User: The target is an ArsR family transcriptional regulator from an unclassified Streptomyces.

Target sequence: MALLIGTGRARIMRALEMPKTTTAVAQSLGLAKSTVSQHLVVLTSAGIVWRQRLGGRVFYQLDHSGFALLEQLGD

Starting minibinder: SSEPKKLAKEFAKNPRAFREFLLKAFRKFLEFRKKDPKKLKKLVKRVARILMAMPRLFRVFRKLARKRLKPEEAEEFLELVIEEIEKEMQ

Predicted complex (target, then binder):
């Protein structure tokens, strides 16, 4: 399952079980913000992650399909 | 305590019960937001802890808040809950 998504995206998905900003995801994974942002664009476009502006910050979290996919990854 | 975990598991199995819980929470939010900061803080903590115990319930909370609250009210409640989640994760 991680092979079909890529390990970088799988790590980001696990980090997004709770809502987080791009910065918080990058910090928790030790990844560059630009790398995380590129993955978030793909995951959001695929409907795996939702995106919401709240005040001056943008938050991401797994959507329904993202939680279902993460369960199949079995970590 | 284990109450948020038990409620979260029950709500995951019973979406109608969760919706009823949320409608009560929205009424309390509207009542407390201008009048009683201590009760508001307790309400926010309770909602946050249920969502931390079962994060997939956040989608239901977000969508229902947007349907039942005015946009500024929904944004306020969502921000308070997420800020509490951030605080408790630290």
């Amino acid at each position: 399952m991680a092979l079909l998504i890529g390990t970088g995206r799988a790590r980001i998905m696990r980090a997004l079980e709770m809502p987080k900003t791009t910065t918080a995801v990058a910090q928790s994974l030790g990844l560059a913000k630009s790398t995380v942002s590129q993955h978030l664009v793909v995951l959001t476009s695929a409907g795996i992650v939702w995106r919401q502006r709240l005040g001056g910050r943008v938050f991401y979290q797994l959507d329904h399909s993202g939680f279902a996919l993460l369960e199949q990854l079995g970590d | 305590s284990s109450e948020p975990k038990k409620l979260a598991k029950e709500f995951a199995k019973n979406p109608r019960a969760f919706r009823e819980f949320l409608l009560k929470a929205f009424r309390k939010f509207l009542e407390f937001r201008k009048k009683d900061p201590k009760k508001l803080k307790k309400l926010v903590k309770r909602v946050a802890r249920i969502l931390m115990a079962m994060p997939r319930l956040f989608r239901v909370f977000r969508k229902l808040a947007r349907k039942r609250l005015k946009p500024e009210e929904a944004e306020e409640f969502l921000e308070l809950v997420i800020e509490e989640i951030e605080k408790e994760m630290q």

Reply: All structures and binding effects here are computed predictions, and none has been checked by experiment.

User: What does the first step, F58L/E75Q in the binder, do?

Reply: It underperforms the starting design by far in silico. The binder's F58 lies against the target's P19, W50 and Q61, while E75 only grazes target L54. The variant has no reliable docked position. Leucine may fill the ring's space poorly, though either swap could be responsible.

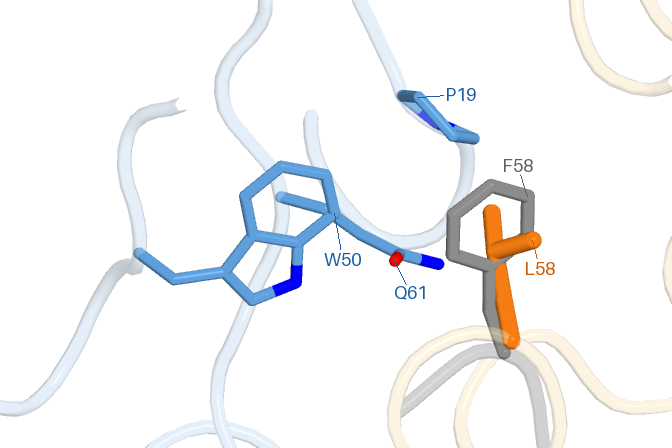
F58L overlaid on the earlier pose near target P19, W50 and Q61, with the old side chain gray, the new one orange and target residues blue. The close-ups each come from a single predicted structure, whose polar contacts are dashed; only those that persist from model to model count as bonds in the text.

User: And L51R/E79D?

Reply: This also underperforms heavily in silico. Binder L51 skims target M18 and E79 rests on target L54, but the variant cannot be placed with confidence, leaving the cause unclear.

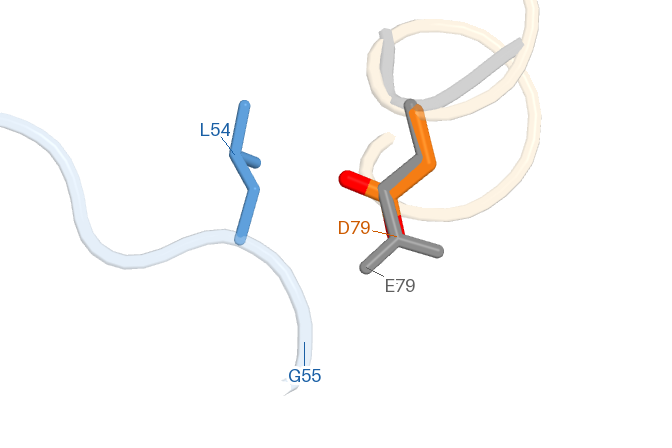
E79D overlaid on the earlier pose near target L54 and G55.

User: How about R59I/E75D?

Reply: It outperforms the start by a wide margin in silico and becomes the best design so far. In helix 4, R59's salt bridge to target D63 gives way to isoleucine nestled against target D63, H64 and F67. D75 sits more firmly on target L54, and binder R62 gains a hydrogen bond to target Q61, although some contacts with target M18, W50 and Q52 go. Covering F67 with a nonpolar group plausibly helps, but the swaps share the credit.

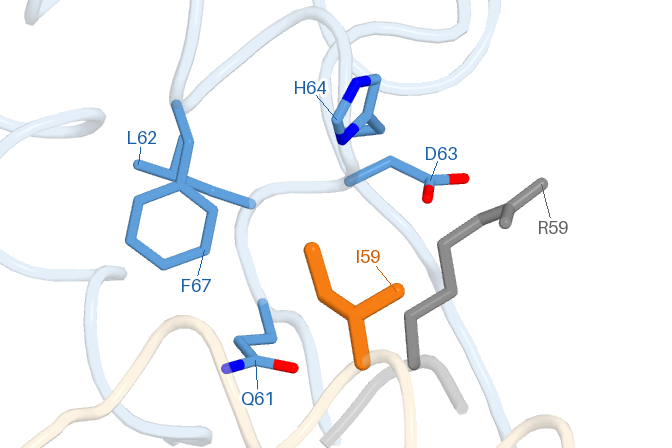
R59I beside target D63, H64 and F67.

User: What does L51S/E83V do on top of that?

Reply: It outperforms the best design so far in silico, and both swaps are kept. Before and after, these positions only brush target M18 and R57, respectively. The gain may be indirect: binder R62 now hydrogen-bonds to the backbone of target L62, binder K63 pairs with target D63, and binder R66 regains a hydrogen bond to target Q52.

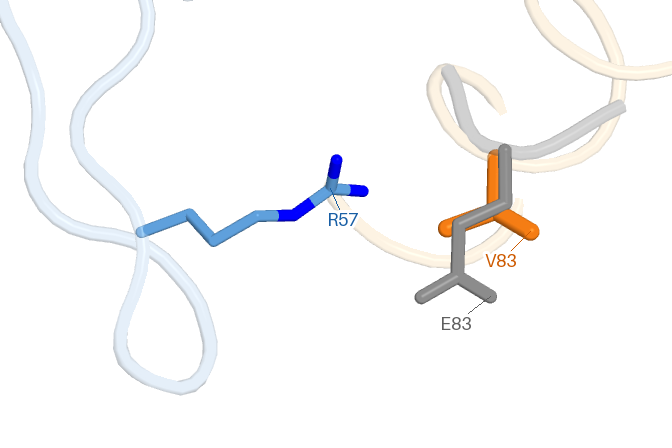
E83V beside target R57.

User: What about P55D/R56Y?

Reply: In silico it badly underperforms the best design so far, which stays. Binder P55 fits against target E17, M18 and F67, its backbone hydrogen-bonding to Q61, while R56 lies along target F67 and pairs with E71. No dependable pose emerges. Aspartate may be unwelcome near acidic E17, and tyrosine cannot form the salt bridge.

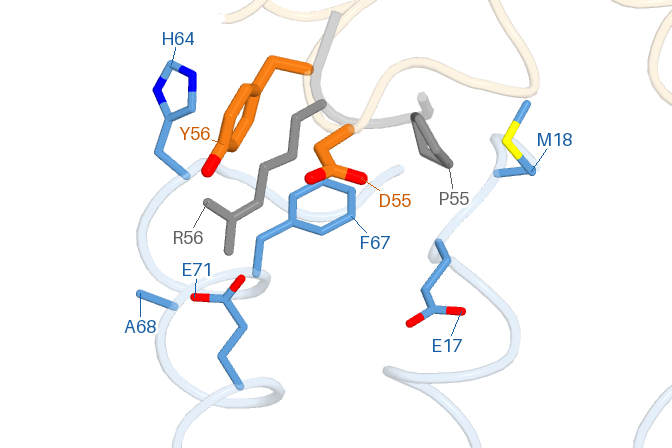
P55D/R56Y near target E17, M18, F67 and E71.

User: And K63F/D75E?

Reply: The pair underperforms sharply in silico and is dropped. Phenylalanine gives up the salt bridge to target D63 and hardly reaches H64, while binder R62 loses its bond to the target backbone. E75 still meets target L54, so the lost polar contacts seem the likelier cause.

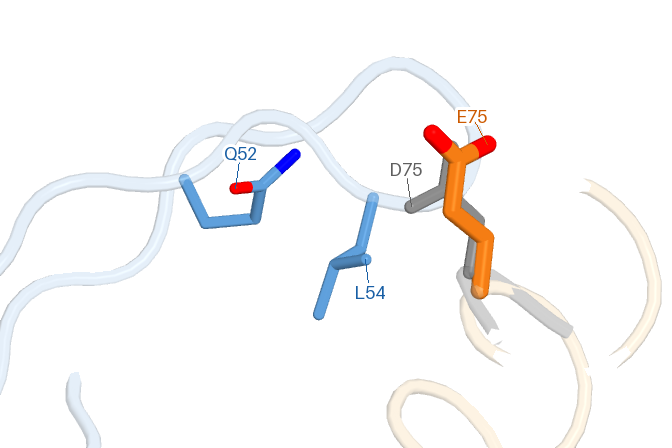
D75E near target Q52 and L54.

User: How does L78Q/I85L fare?

Reply: It underperforms by a lot in silico. In helix 5, Q78 still touches target L54, and L85 keeps target M18 while adding P19. However, binder R62 loses its links to target L62 and D63, and R66 its link to target Q52. Polar glutamine may also suit L54 less than leucine does.

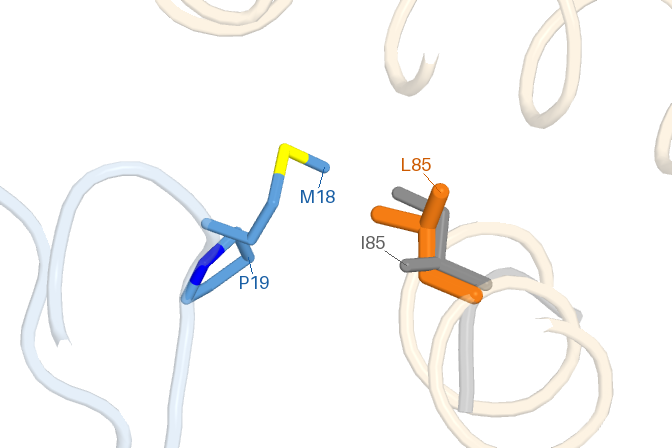
I85L beside target M18 and P19.

User: What happens with M52L/R62K?

Reply: It underperforms in silico and is set aside. Binder position 52 stays marginal to target M18. K62 retains contact with target W50 but loses arginine's bonds to target Q61, L62 and D63, probably because an amine cannot span partners as a guanidinium group does.

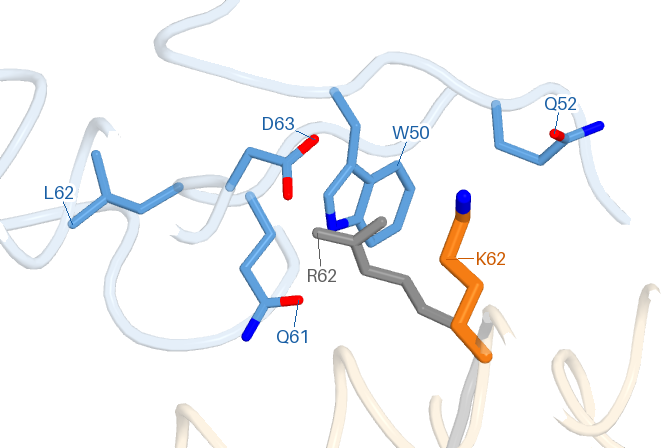
R62K among target W50, Q61, L62 and D63.

User: And R56K/I85R?

Reply: This underperforms severely in silico. K56 preserves the contacts with target F67 and E71, and R85 still meets target M18. Elsewhere, binder R62 trades its hydrogen bonds to target Q61 and L62 for Q52, and P55 leaves target E17. A charge beside nonpolar M18 may unsettle the fit.

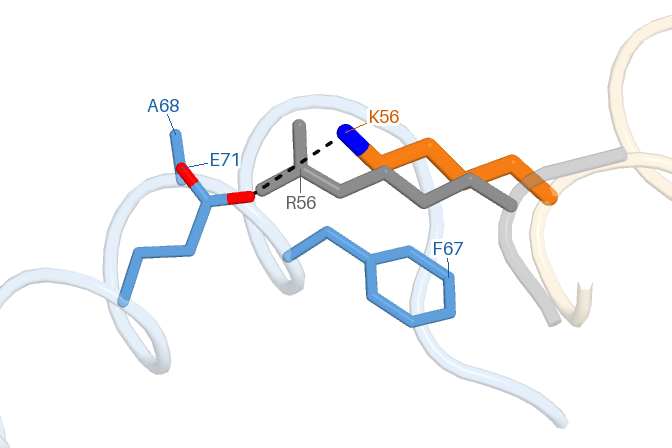
R56K near target F67 and E71.

User: What about I59Y/V83Y?

Reply: It underperforms by a wide margin in silico. Y59 touches target D63, H64 and F67 as isoleucine does, but binder K63 loses its salt bridge, perhaps crowded by the ring. Position 83 goes from grazing target R57 to having no consistent partner.

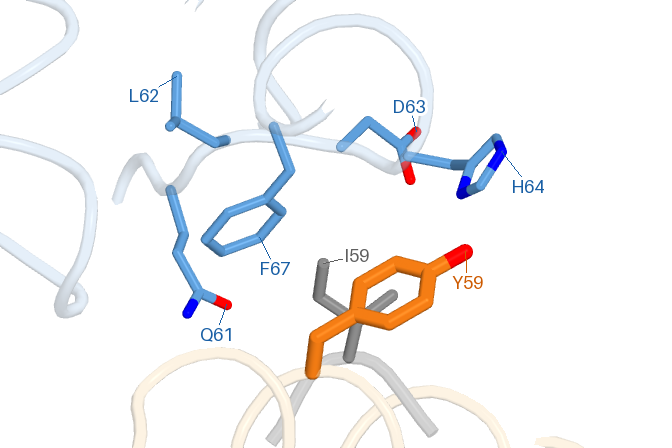
I59Y beside target D63, H64 and F67.

User: And P55T/D75E?

Reply: In silico, it greatly underperforms. The model cannot settle on a complex, so neither P55's fit against target E17, M18 and F67 nor D75's against L54 has a counterpart to inspect. Proline's compact, rigid ring may matter, but both of its replacements come with another swap.

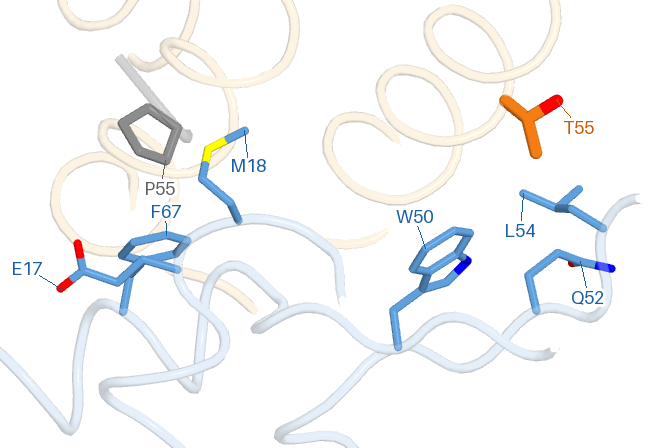
P55T overlaid on the earlier pose, with target E17, M18 and F67.

User: What comes of L78M/E86A?

Reply: It underperforms heavily in silico. M78 remains against target L54, whereas alanine removes E86's salt bridge to target R57 and finds no lasting contact. That lost charge pair is the most visible explanation.

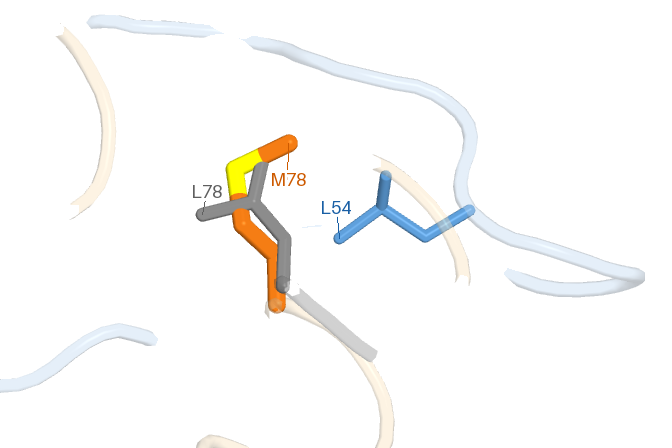
L78M beside target L54.

User: How about F58E/D75E?

Reply: This underperforms by far in silico. In the best design so far, F58 covers target P19 and D75 touches L54, but the variant's placement is uncertain. Burying a carboxylate against proline would probably be costly.

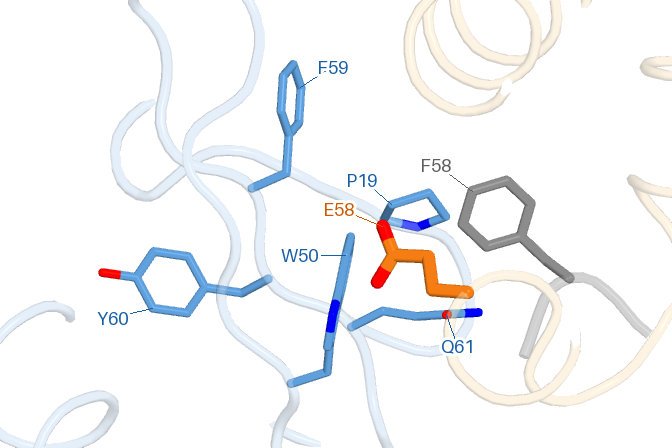
F58E overlaid on the earlier pose near target P19, W50 and Q61.

User: And D75K/E79K?

Reply: It roughly ties in silico, so the best design so far stays. Both lysines touch target L54, as the acids do. Binder L78 gains contact with target W50, while R66 loses its bond to target Q52. Negative charge seems dispensable here, as might be expected beside a leucine.

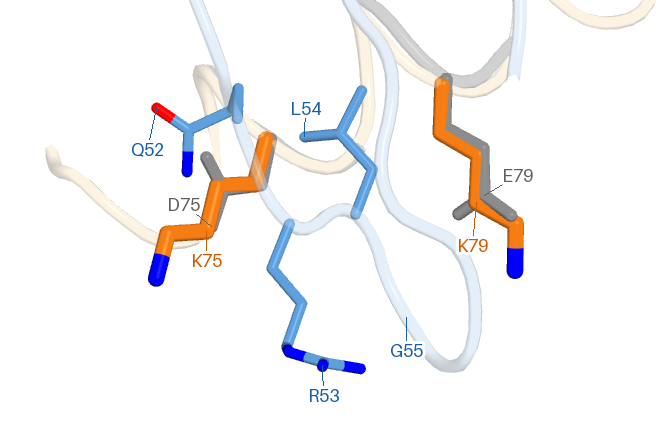
D75K/E79K near target Q52 and L54.

User: What does R62W/R66K do?

Reply: It underperforms markedly in silico, a large drop. Tryptophan spreads over target W50, Q52 and L54 but forfeits arginine's bonds to target Q61, L62 and D63. K66 only skims target Q52, without the hydrogen bond. The added surface apparently cannot replace those polar links.

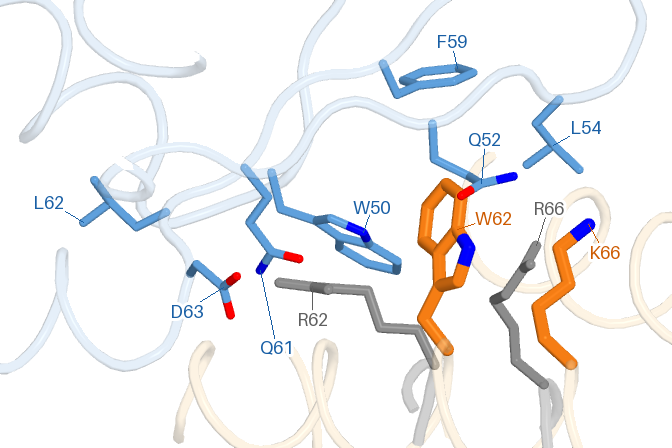
R62W/R66K among target W50, Q52, L54 and D63.

User: And S51L/F58L?

Reply: The result badly underperforms in silico. Position 51 stays peripheral to target M18, and L58 keeps target P19 while adding Q61. Yet binder R62's bond to the target backbone and K63's salt bridge disappear. Both arrived with L51S/E83V, so restoring leucine at 51 may contribute alongside losing the ring.

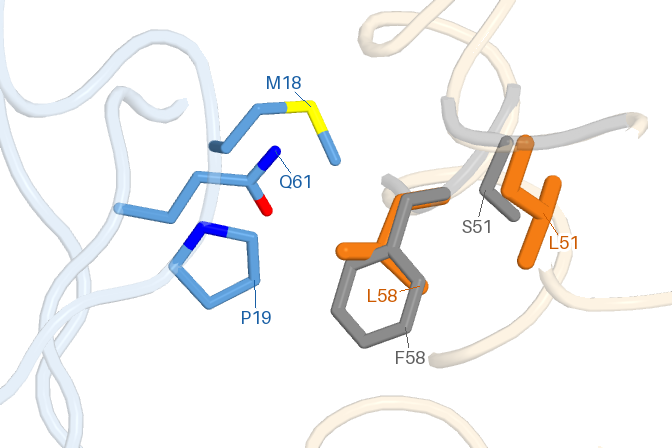
S51L/F58L near target M18, P19 and Q61.

User: What about I59L/I82W?

Reply: It underperforms greatly in silico. L59 adds target W50 to isoleucine's contacts, and W82 extends beyond target P19 and F59 to T21, L54 and R57. Meanwhile binder R62 loses its bonds to target Q61, L62 and D63, suggesting that the altered shapes shift the binder.

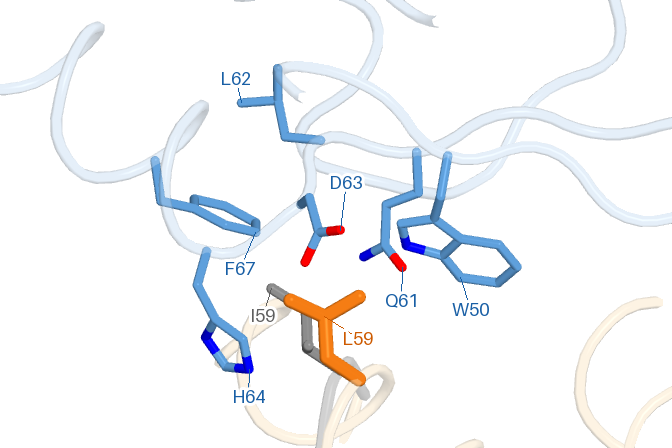
I59L near target W50, D63, H64 and F67.

User: Which design is best overall?

Reply: The one carrying L51S/R59I/E75D/E83V, which far outperforms the start in silico and has a confidently modeled interface.

Final sequence: SSEPKKLAKEFAKNPRAFREFLLKAFRKFLEFRKKDPKKLKKLVKRVARISMAMPRLFIVFRKLARKRLKPEEADEFLELVIVEIEKEMQ

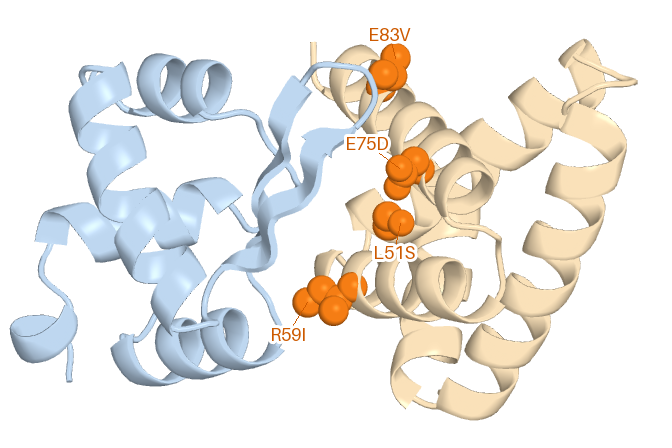
The final complex, with the target pale blue, the binder pale orange and side chains changed from the start as orange spheres.

User: What does this target want from a binder?

Reply: The predictions favor nonpolar packing combined with specific polar bonds, though paired swaps leave each position's role an inference. In binder helix 4, they favor P55 against target M18 and F67, aromatic F58 over P19, and branched I59 by H64 and F67. Around these, binder R56 pairs with target E71, R62 links target Q61, L62 and D63, K63 also pairs with D63, and R66 bonds to Q52.

In binder helix 5, they favor aliphatic L78, I82 and I85 against target L54, P19/F59 and M18, respectively, with acidic E86 facing target R57. Binder positions 75 and 79 tolerate a joint charge reversal, although every variant restoring E75 fares poorly alongside its other swap.

They disfavor replacing P55 or F58, putting large rings at binder positions 59, 62, 63 or 82, and trading R62's network or the salt bridges for extra contact surface.